Side-chain variants of a minibinder against a PPPDE domain-containing protein

The starting design is a 70-residue minibinder that rests its first and third helices against a PPPDE domain-containing protein from flowering plants (Mesangiospermae). All structures and binding effects described here are computed rather than measured, and they may be mistaken.

Target sequence, possibly a single domain of the protein: MAAQNGGGGGGTPVVLNVYDLTPMNNYLYWFGLGIFHSGIEVHGMEYGFGAHEFPASGVFEVEPKSCPGFVYRRSVRMGTTNMSRAEFRSFIENLAGKYNGNTYHLISKNCNHFTDDVCKNLTSKPIPGWVNRLARLG

Starting binder sequence: QHFSKLELMILIGAAGKNVGHPEFEAIAAELLARAKKVDPDDDEEIQKILEELNEEYVRYAHKVDPHYRN

Predicted structure:
Amino acid sequence: MAAQNGGGGGGTPVVLNVYDLTPMNNYLYWFGLGIFHSGIEVHGMEYGFGAHEFPASGVFEVEPKSCPGFVYRRSVRMGTTNMSRAEFRSFIENLAGKYNGNTYHLISKNCNHFTDDVCKNLTSKPIPGWVNRLARLG
Amino acid sequence: QHFSKLELMILIGAAGKNVGHPEFEAIAAELLARAKKVDPDDDEEIQKILEELNEEYVRYAHKVDPHYRN
């Protein structure tokens, strides 16, 4: 430990996994109109936010790059976090209370707002603007 | 500062196909037809169509069930 500087500072990678909602994103992206889903990968699992009718959490956990119903597009490395696995579990459970599935809104409170929130808390950086470009207008 | 007619039409089409539920696809088709007729400067009608889309999206867009089957 003391002989190795990397052990004290590196932290755990935080990765944004971005998915296409439509195959037409290959064309829409160039015009700033791409529509994406994203999930945040940390400590070996991916966390996302989805819509449903119930006043209960819409936050879900999936294998990285494997979110059902979407086509994986690419990953963006967001940085690292010093938050331990246990600290992260506590953080995500608390955050999930703010993201009920019945409060999902395509423009004002979507999956990419959730991943942005997580990313800022873990790395102090927002997700890339192109991921949630349509929602930026609202 | 505003959500355009073009952006609304693209969103309706993408959501309709992605959800993949016949009832939602029919609703999305009606909303798209309405959106095609809207004055591009009628922000209020654009927003109204968006809110109607979202209301139906929440009912039909269930992809992963964190609540029921995690």

Helix 1 of the binder meets a largely hydrophobic surface that includes target Leu28, Leu33, Ile107 and Leu134. Helix 3 runs along the target loop from Tyr104 to Ile107, and its far end reaches target Ala51, Phe60 and Pro68. This design is the initial baseline.

The first variant has histidine in place of Tyr57, a helix 3 residue that lies against target Ala51, Tyr104 and Leu106. Here the change lowers predicted binding. Histidine still meets Tyr104 and Leu106 but loses Ala51, which suggests that the larger ring is needed to span the two target loops.

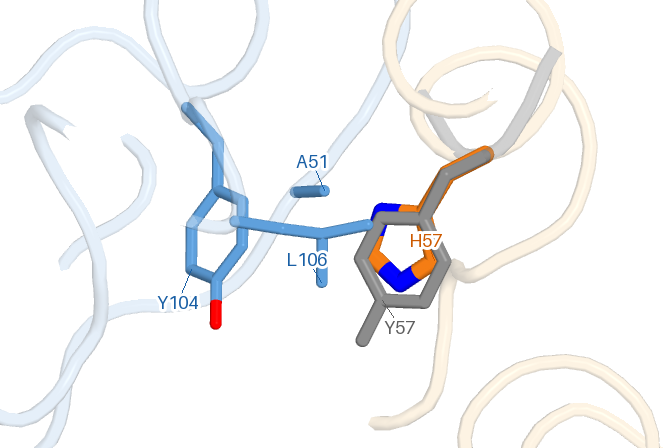
Histidine (orange) in place of binder Tyr57 (gray), with target Ala51, Tyr104 and Leu106 in blue. In every panel, a dashed line is a polar contact in that particular model; a bond that most other predictions lack is treated as absent in the text.

Phenylalanine in place of Leu50 alters a helix 3 side chain seated against target His105 and Ile107. The model suggests that this leaves affinity far lower than before. The variant cannot be placed reliably on the target, possibly because the ring is too bulky for the space that leucine fills.

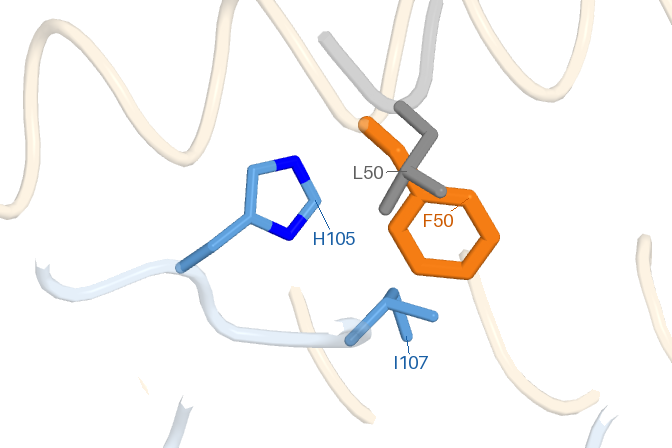
Phenylalanine in place of binder Leu50, with target His105 and Ile107.

Tyrosine in place of Glu51 replaces the neighboring residue, which hydrogen-bonds to target His105. With tyrosine installed, the design is expected to be an inferior binder. The new side chain finds no lasting partner, so a useful polar contact appears to be given up for little return.

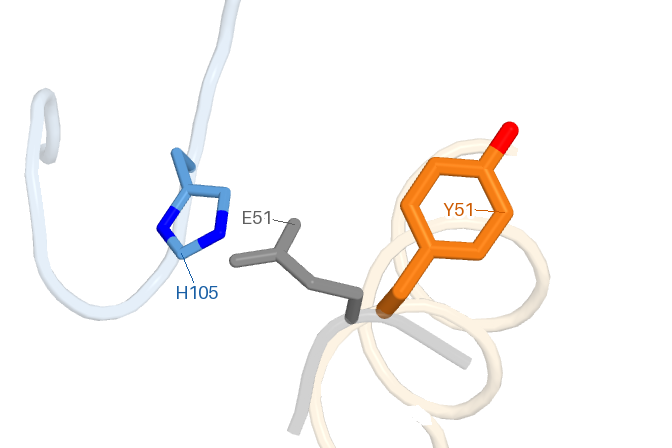
Tyrosine in place of binder Glu51, with target His105.

At the end of helix 3, serine takes the place of Val64, which touches target Phe60 and Pro68. Here predicted binding stays roughly steady, and valine is retained. Serine holds neither contact, implying that this hydrophobic packing contributes little.

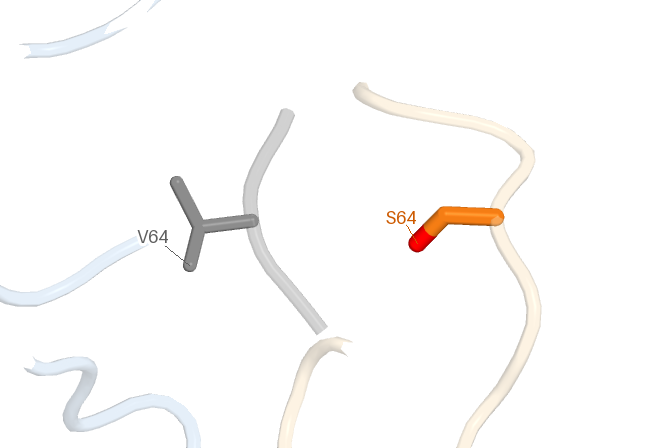
Serine in place of binder Val64, with the old binder laid onto the new pose.

Threonine in place of Asn54 changes the middle of helix 3, where asparagine hydrogen-bonds to the backbone of target Tyr104 and Leu106 and rests against His105 and Leu106. The model puts affinity far lower than before and gives no dependable bound arrangement. Threonine is polar but shorter, and probably cannot reproduce the bonds of an amide that both donates and accepts.

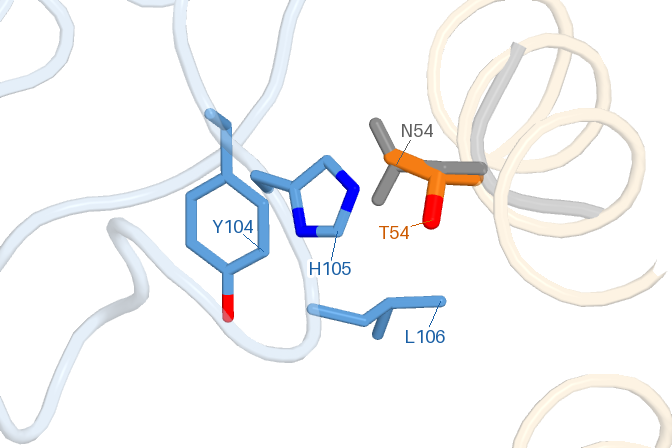
Threonine in place of binder Asn54, laid onto the baseline pose beside target Tyr104, His105 and Leu106.

Glutamate in place of Leu50 puts a charge where the binder meets target His105 and Ile107. With glutamate installed, the design is predicted to be a far inferior binder. The new residue makes no stable contact, and binder Asn54 stops packing against target Leu106. Taken with the phenylalanine result, this points to a need for a hydrophobic side chain of moderate size.

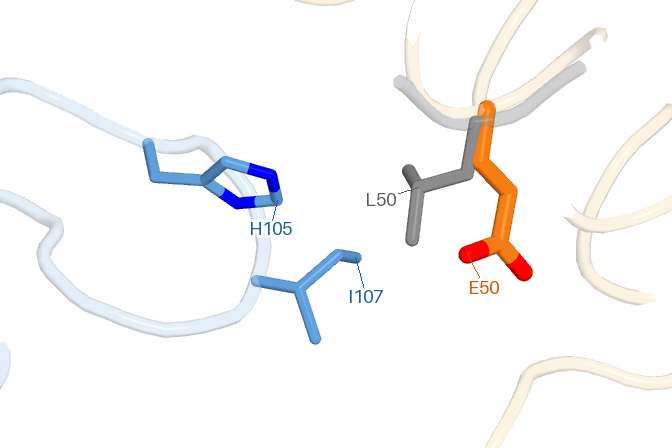
Glutamate in place of binder Leu50, with target His105 and Ile107.

Glycine in place of His62 removes a side chain late in helix 3 that only grazes target Ala51. Here the change raises predicted binding, and the variant becomes the baseline. Gly62 forms a backbone-to-backbone hydrogen bond with Ala51. In the binder's tail, Pro66 gains contact with target Pro68, His67 with target Phe60, and Tyr68 bonds to the backbone of target Gly50. The conformational freedom of glycine may let the helix end and tail settle closer.

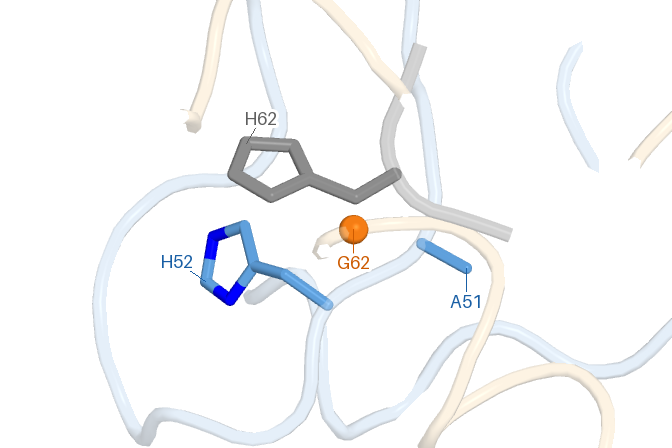
Glycine in place of binder His62, with target Ala51 and His52.

In helix 1, phenylalanine takes the place of Leu11, which lies against target Leu106 and Ile107. The model suggests that affinity falls far below that of the baseline. The ring keeps Ile107 and reaches target Ile35 but loses Leu106, while binder Ala14 parts from target Thr22 and binder Leu50 from target His105. The extra bulk may disturb the seating of both helices.

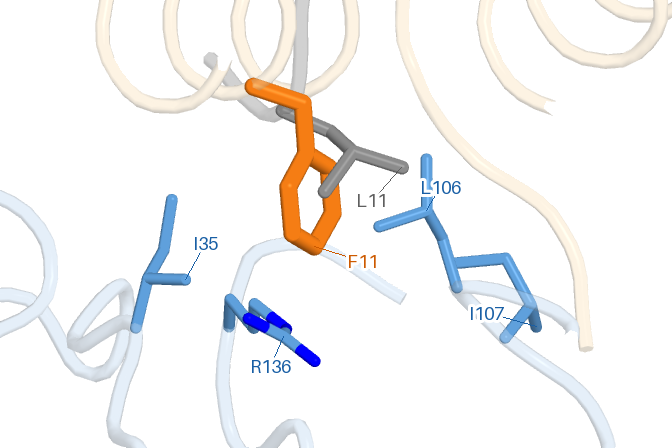
Phenylalanine in place of binder Leu11, with target Ile35, Leu106, Ile107 and Arg136.

Phenylalanine in place of Asn54 exchanges the amide bonded to target Tyr104 and Leu106 for a nonpolar ring. With this ring installed, the design is expected to bind far more weakly. No trustworthy complex emerges, consistent with a side chain that is larger and cannot supply those hydrogen bonds.

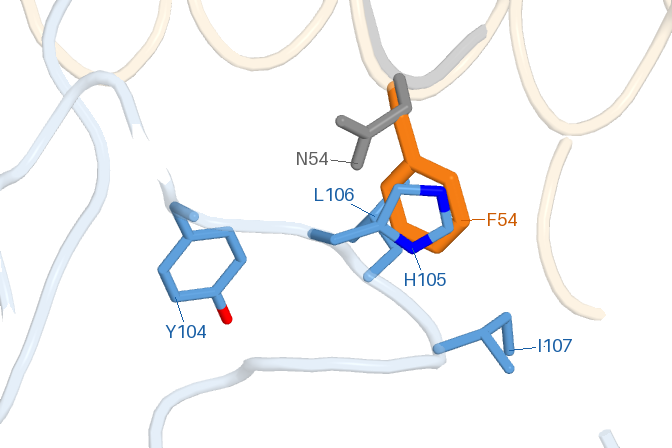
Phenylalanine in place of binder Asn54, laid onto the baseline pose beside target Tyr104 through Ile107.

Methionine in place of Tyr68 alters a tail residue that bonds to the backbone of target Gly50 and Gly58 and also touches Ala51, His52 and Phe60. Here predicted binding is about unchanged, and tyrosine stays. Methionine merely brushes Phe60, and the contacts do not explain why losing so much costs so little.

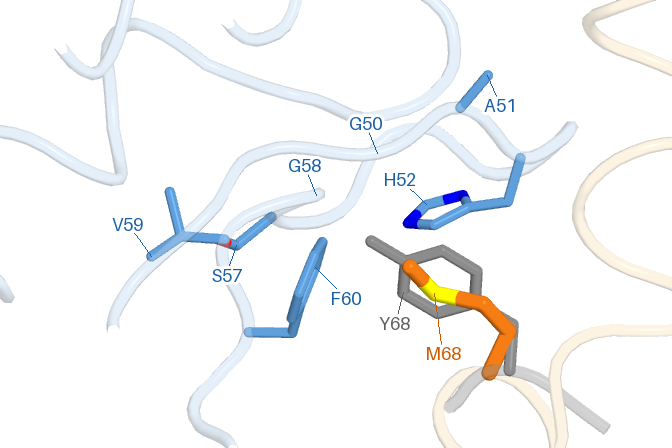
Methionine in place of binder Tyr68, with target Gly50 through His52 and Ser57 through Phe60.

Valine in place of Ala15 enlarges a helix 1 residue that has no consistent contact with the target. The model suggests that this leaves affinity higher than before, and Val15 joins Gly62 in the baseline. Valine lightly touches target Leu21 and Leu106, while binder Asn18 gains a bond to the Leu21 backbone and contact with target Phe70. The added methyl groups plausibly fill a small hydrophobic gap.

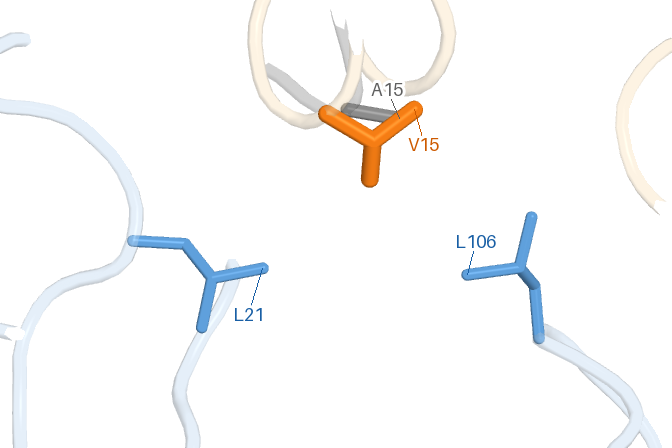
Valine in place of binder Ala15, with target Leu21 and Leu106.

Serine in place of Leu11 shortens a side chain that now contacts target Leu106, Ile107 and Leu134. With serine installed, the design is predicted to be an inferior binder. Serine only skims target Ile35 and Leu134, and binder Phe3 loses its contact with Leu134. Since phenylalanine also fares poorly, this site seems to suit both the size and the nonpolar character of leucine.

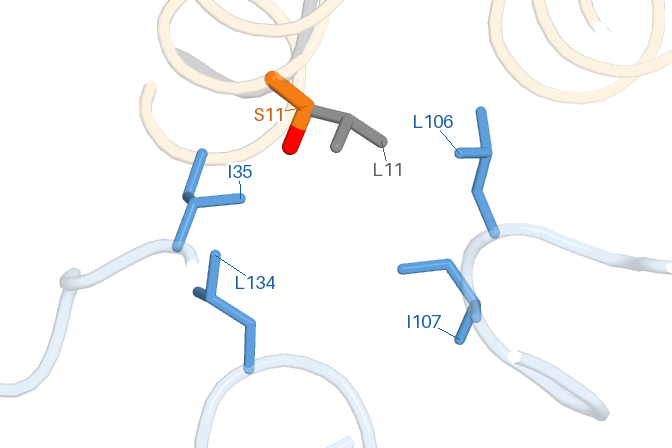
Serine in place of binder Leu11, with target Ile35, Leu106, Ile107 and Leu134.

Near the binder's amino terminus, phenylalanine takes the place of His2, which has marginal contact with target Leu137. Here computed binding holds about steady, and the change is not carried forward. Phenylalanine touches Leu137 just as faintly, so the position is probably too peripheral to matter much.

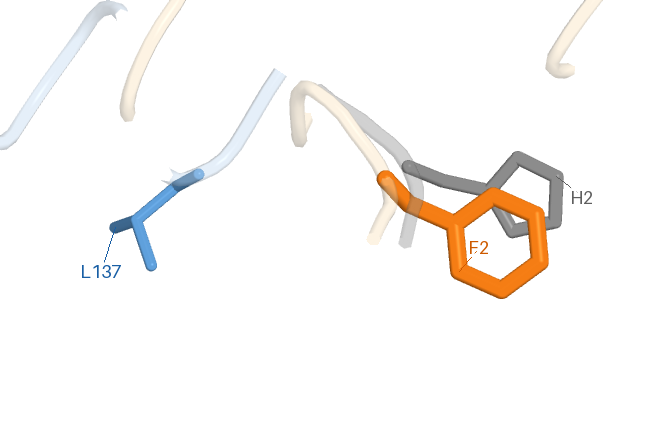
Phenylalanine in place of binder His2, with target Leu137.

Tyrosine in place of Pro66 changes a tail residue that rests on target Pro68. The model leaves affinity about where it was, and the baseline keeps proline. Tyrosine makes only glancing contact with target Phe60 and Phe70. Binder Gly62 loses its bond to target Ala51 while binder Arg59 gains contact with target Glu53, and such shifts may offset one another.

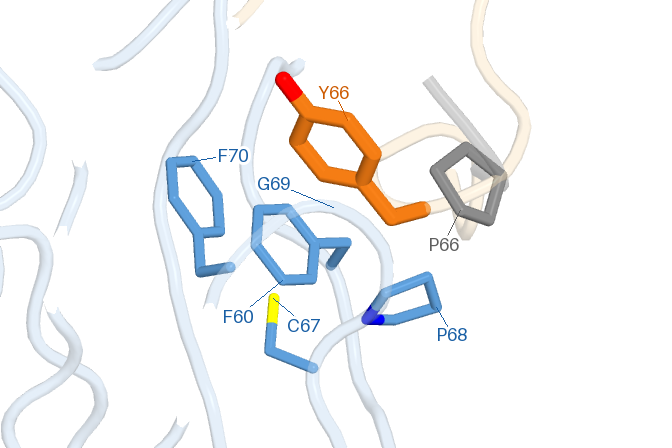
Tyrosine in place of binder Pro66, with target Phe60 and Cys67 through Phe70.

Tyrosine in place of Asn54 offers a ring and a hydroxyl where the amide bonds to target Tyr104 and Leu106. With tyrosine installed, the design is expected to be a much poorer binder. Its position on the target is uncertain, and the hydroxyl likely projects too far to stand in for the amide.

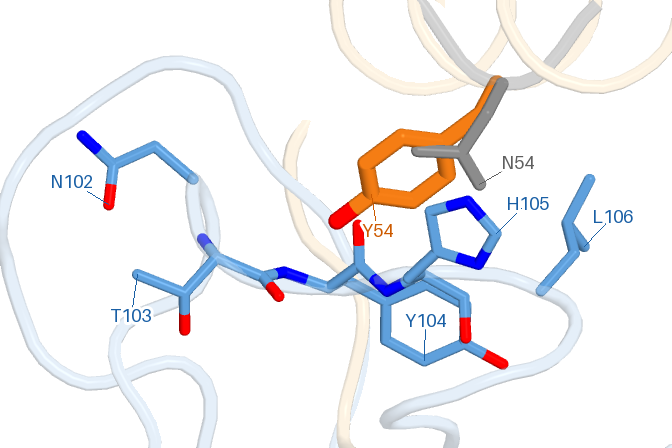
Tyrosine in place of binder Asn54, laid onto the baseline pose beside target Asn102 through Leu106.

Just past helix 3, phenylalanine takes the place of Asp65, which has no persistent target contact. Here the change raises predicted binding and enters the baseline. The ring lies against target Gly69, while binder Tyr68 gains contact with target Ala51 and binder Arg69 with target His52 and Phe54. Glycine leaves the target backbone accessible to a flat ring, and this contact may help position the tail.

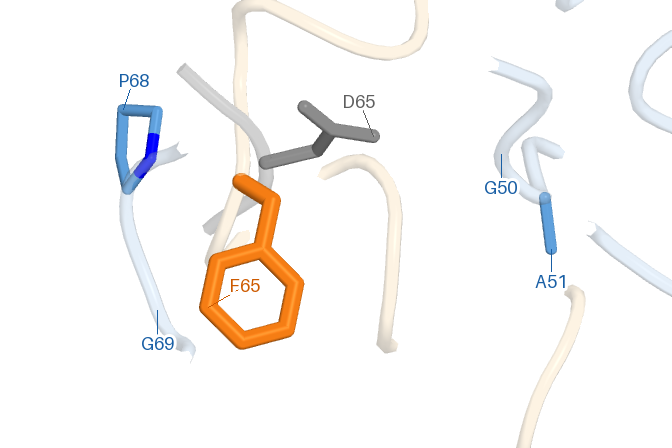
Phenylalanine in place of binder Asp65, with target Gly50, Ala51, Pro68 and Gly69.

Methionine in place of Arg69 removes the charge from the tail residue touching target His52 and Phe54. The model suggests that affinity ends up lower than before. Methionine instead meets target Tyr47, Val59 and Phe60 and forms a backbone hydrogen bond with Val59. Binder Phe65 leaves target Gly69 and binder His67 leaves target Phe60, so the tail apparently adopts a less favorable arrangement despite its new contacts.

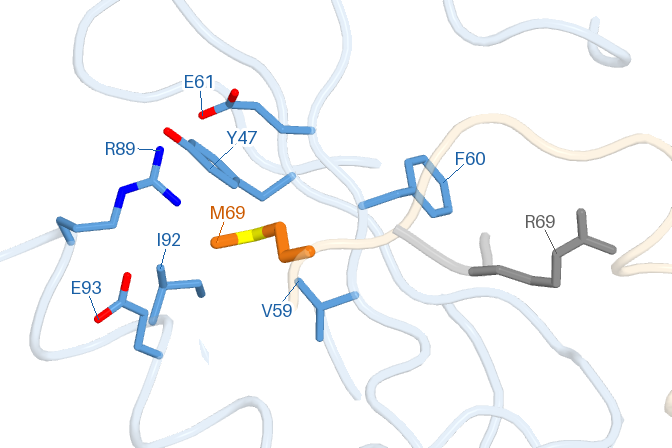
Methionine in place of binder Arg69, with the old binder laid onto the new pose and target residues including Tyr47, Val59 and Phe60.

Histidine in place of Asn54 brings a polar ring to the site bonded to the backbone of target Tyr104 and Leu106. With histidine installed, the design is predicted to be a far inferior binder. It keeps the Tyr104 bond and the packing against target His105 but loses both the bond and the packing with Leu106. All the replacements here suggest that the site depends on asparagine's ability to bridge this stretch of backbone.

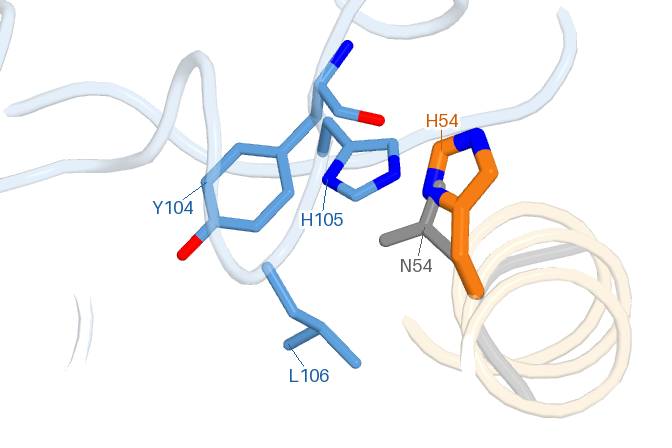
Histidine in place of binder Asn54, with target Tyr104, His105 and Leu106.

The best design overall carries valine in place of Ala15, glycine in place of His62 and phenylalanine in place of Asp65. Its predicted binding is far better than that of the starting design, and its interface is modelled with confidence.

Final binder sequence: QHFSKLELMILIGAVGKNVGHPEFEAIAAELLARAKKVDPDDDEEIQKILEELNEEYVRYAGKVFPHYRN

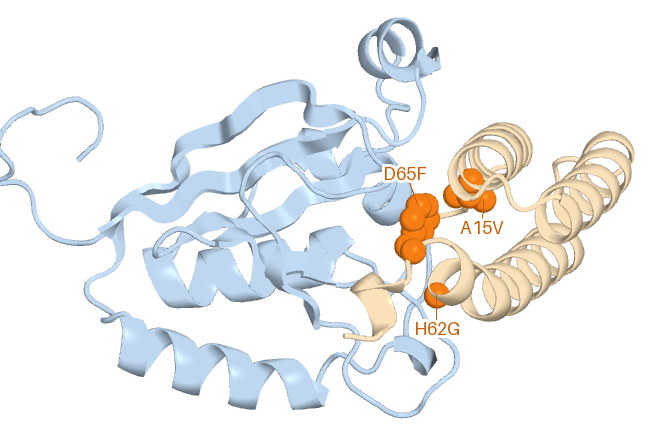
The final complex, with the target in pale blue, the binder in pale orange and the side chains that differ from the start as orange spheres.

The predictions favor a binder that fits closely around the target loop from Tyr104 to Ile107. Binder position 54 calls for asparagine to bond to that backbone, and positions 11 and 50 for the medium-sized hydrophobic side chain of leucine. Binder Glu51 supplies a hydrogen bond to target His105, and binder Tyr57 a ring that reaches across to target Ala51. Around this core, the predictions favor a small branched hydrophobic residue at binder position 15, glycine at 62, an aromatic ring at 65 and arginine over methionine at 69. Binder positions 2, 64, 66 and 68 each tolerate the one replacement tried. The changes to avoid, on these predictions, are bulky rings at 11, 50 or 54, polar or charged residues in place of the two core leucines, and any loss of the amide at 54.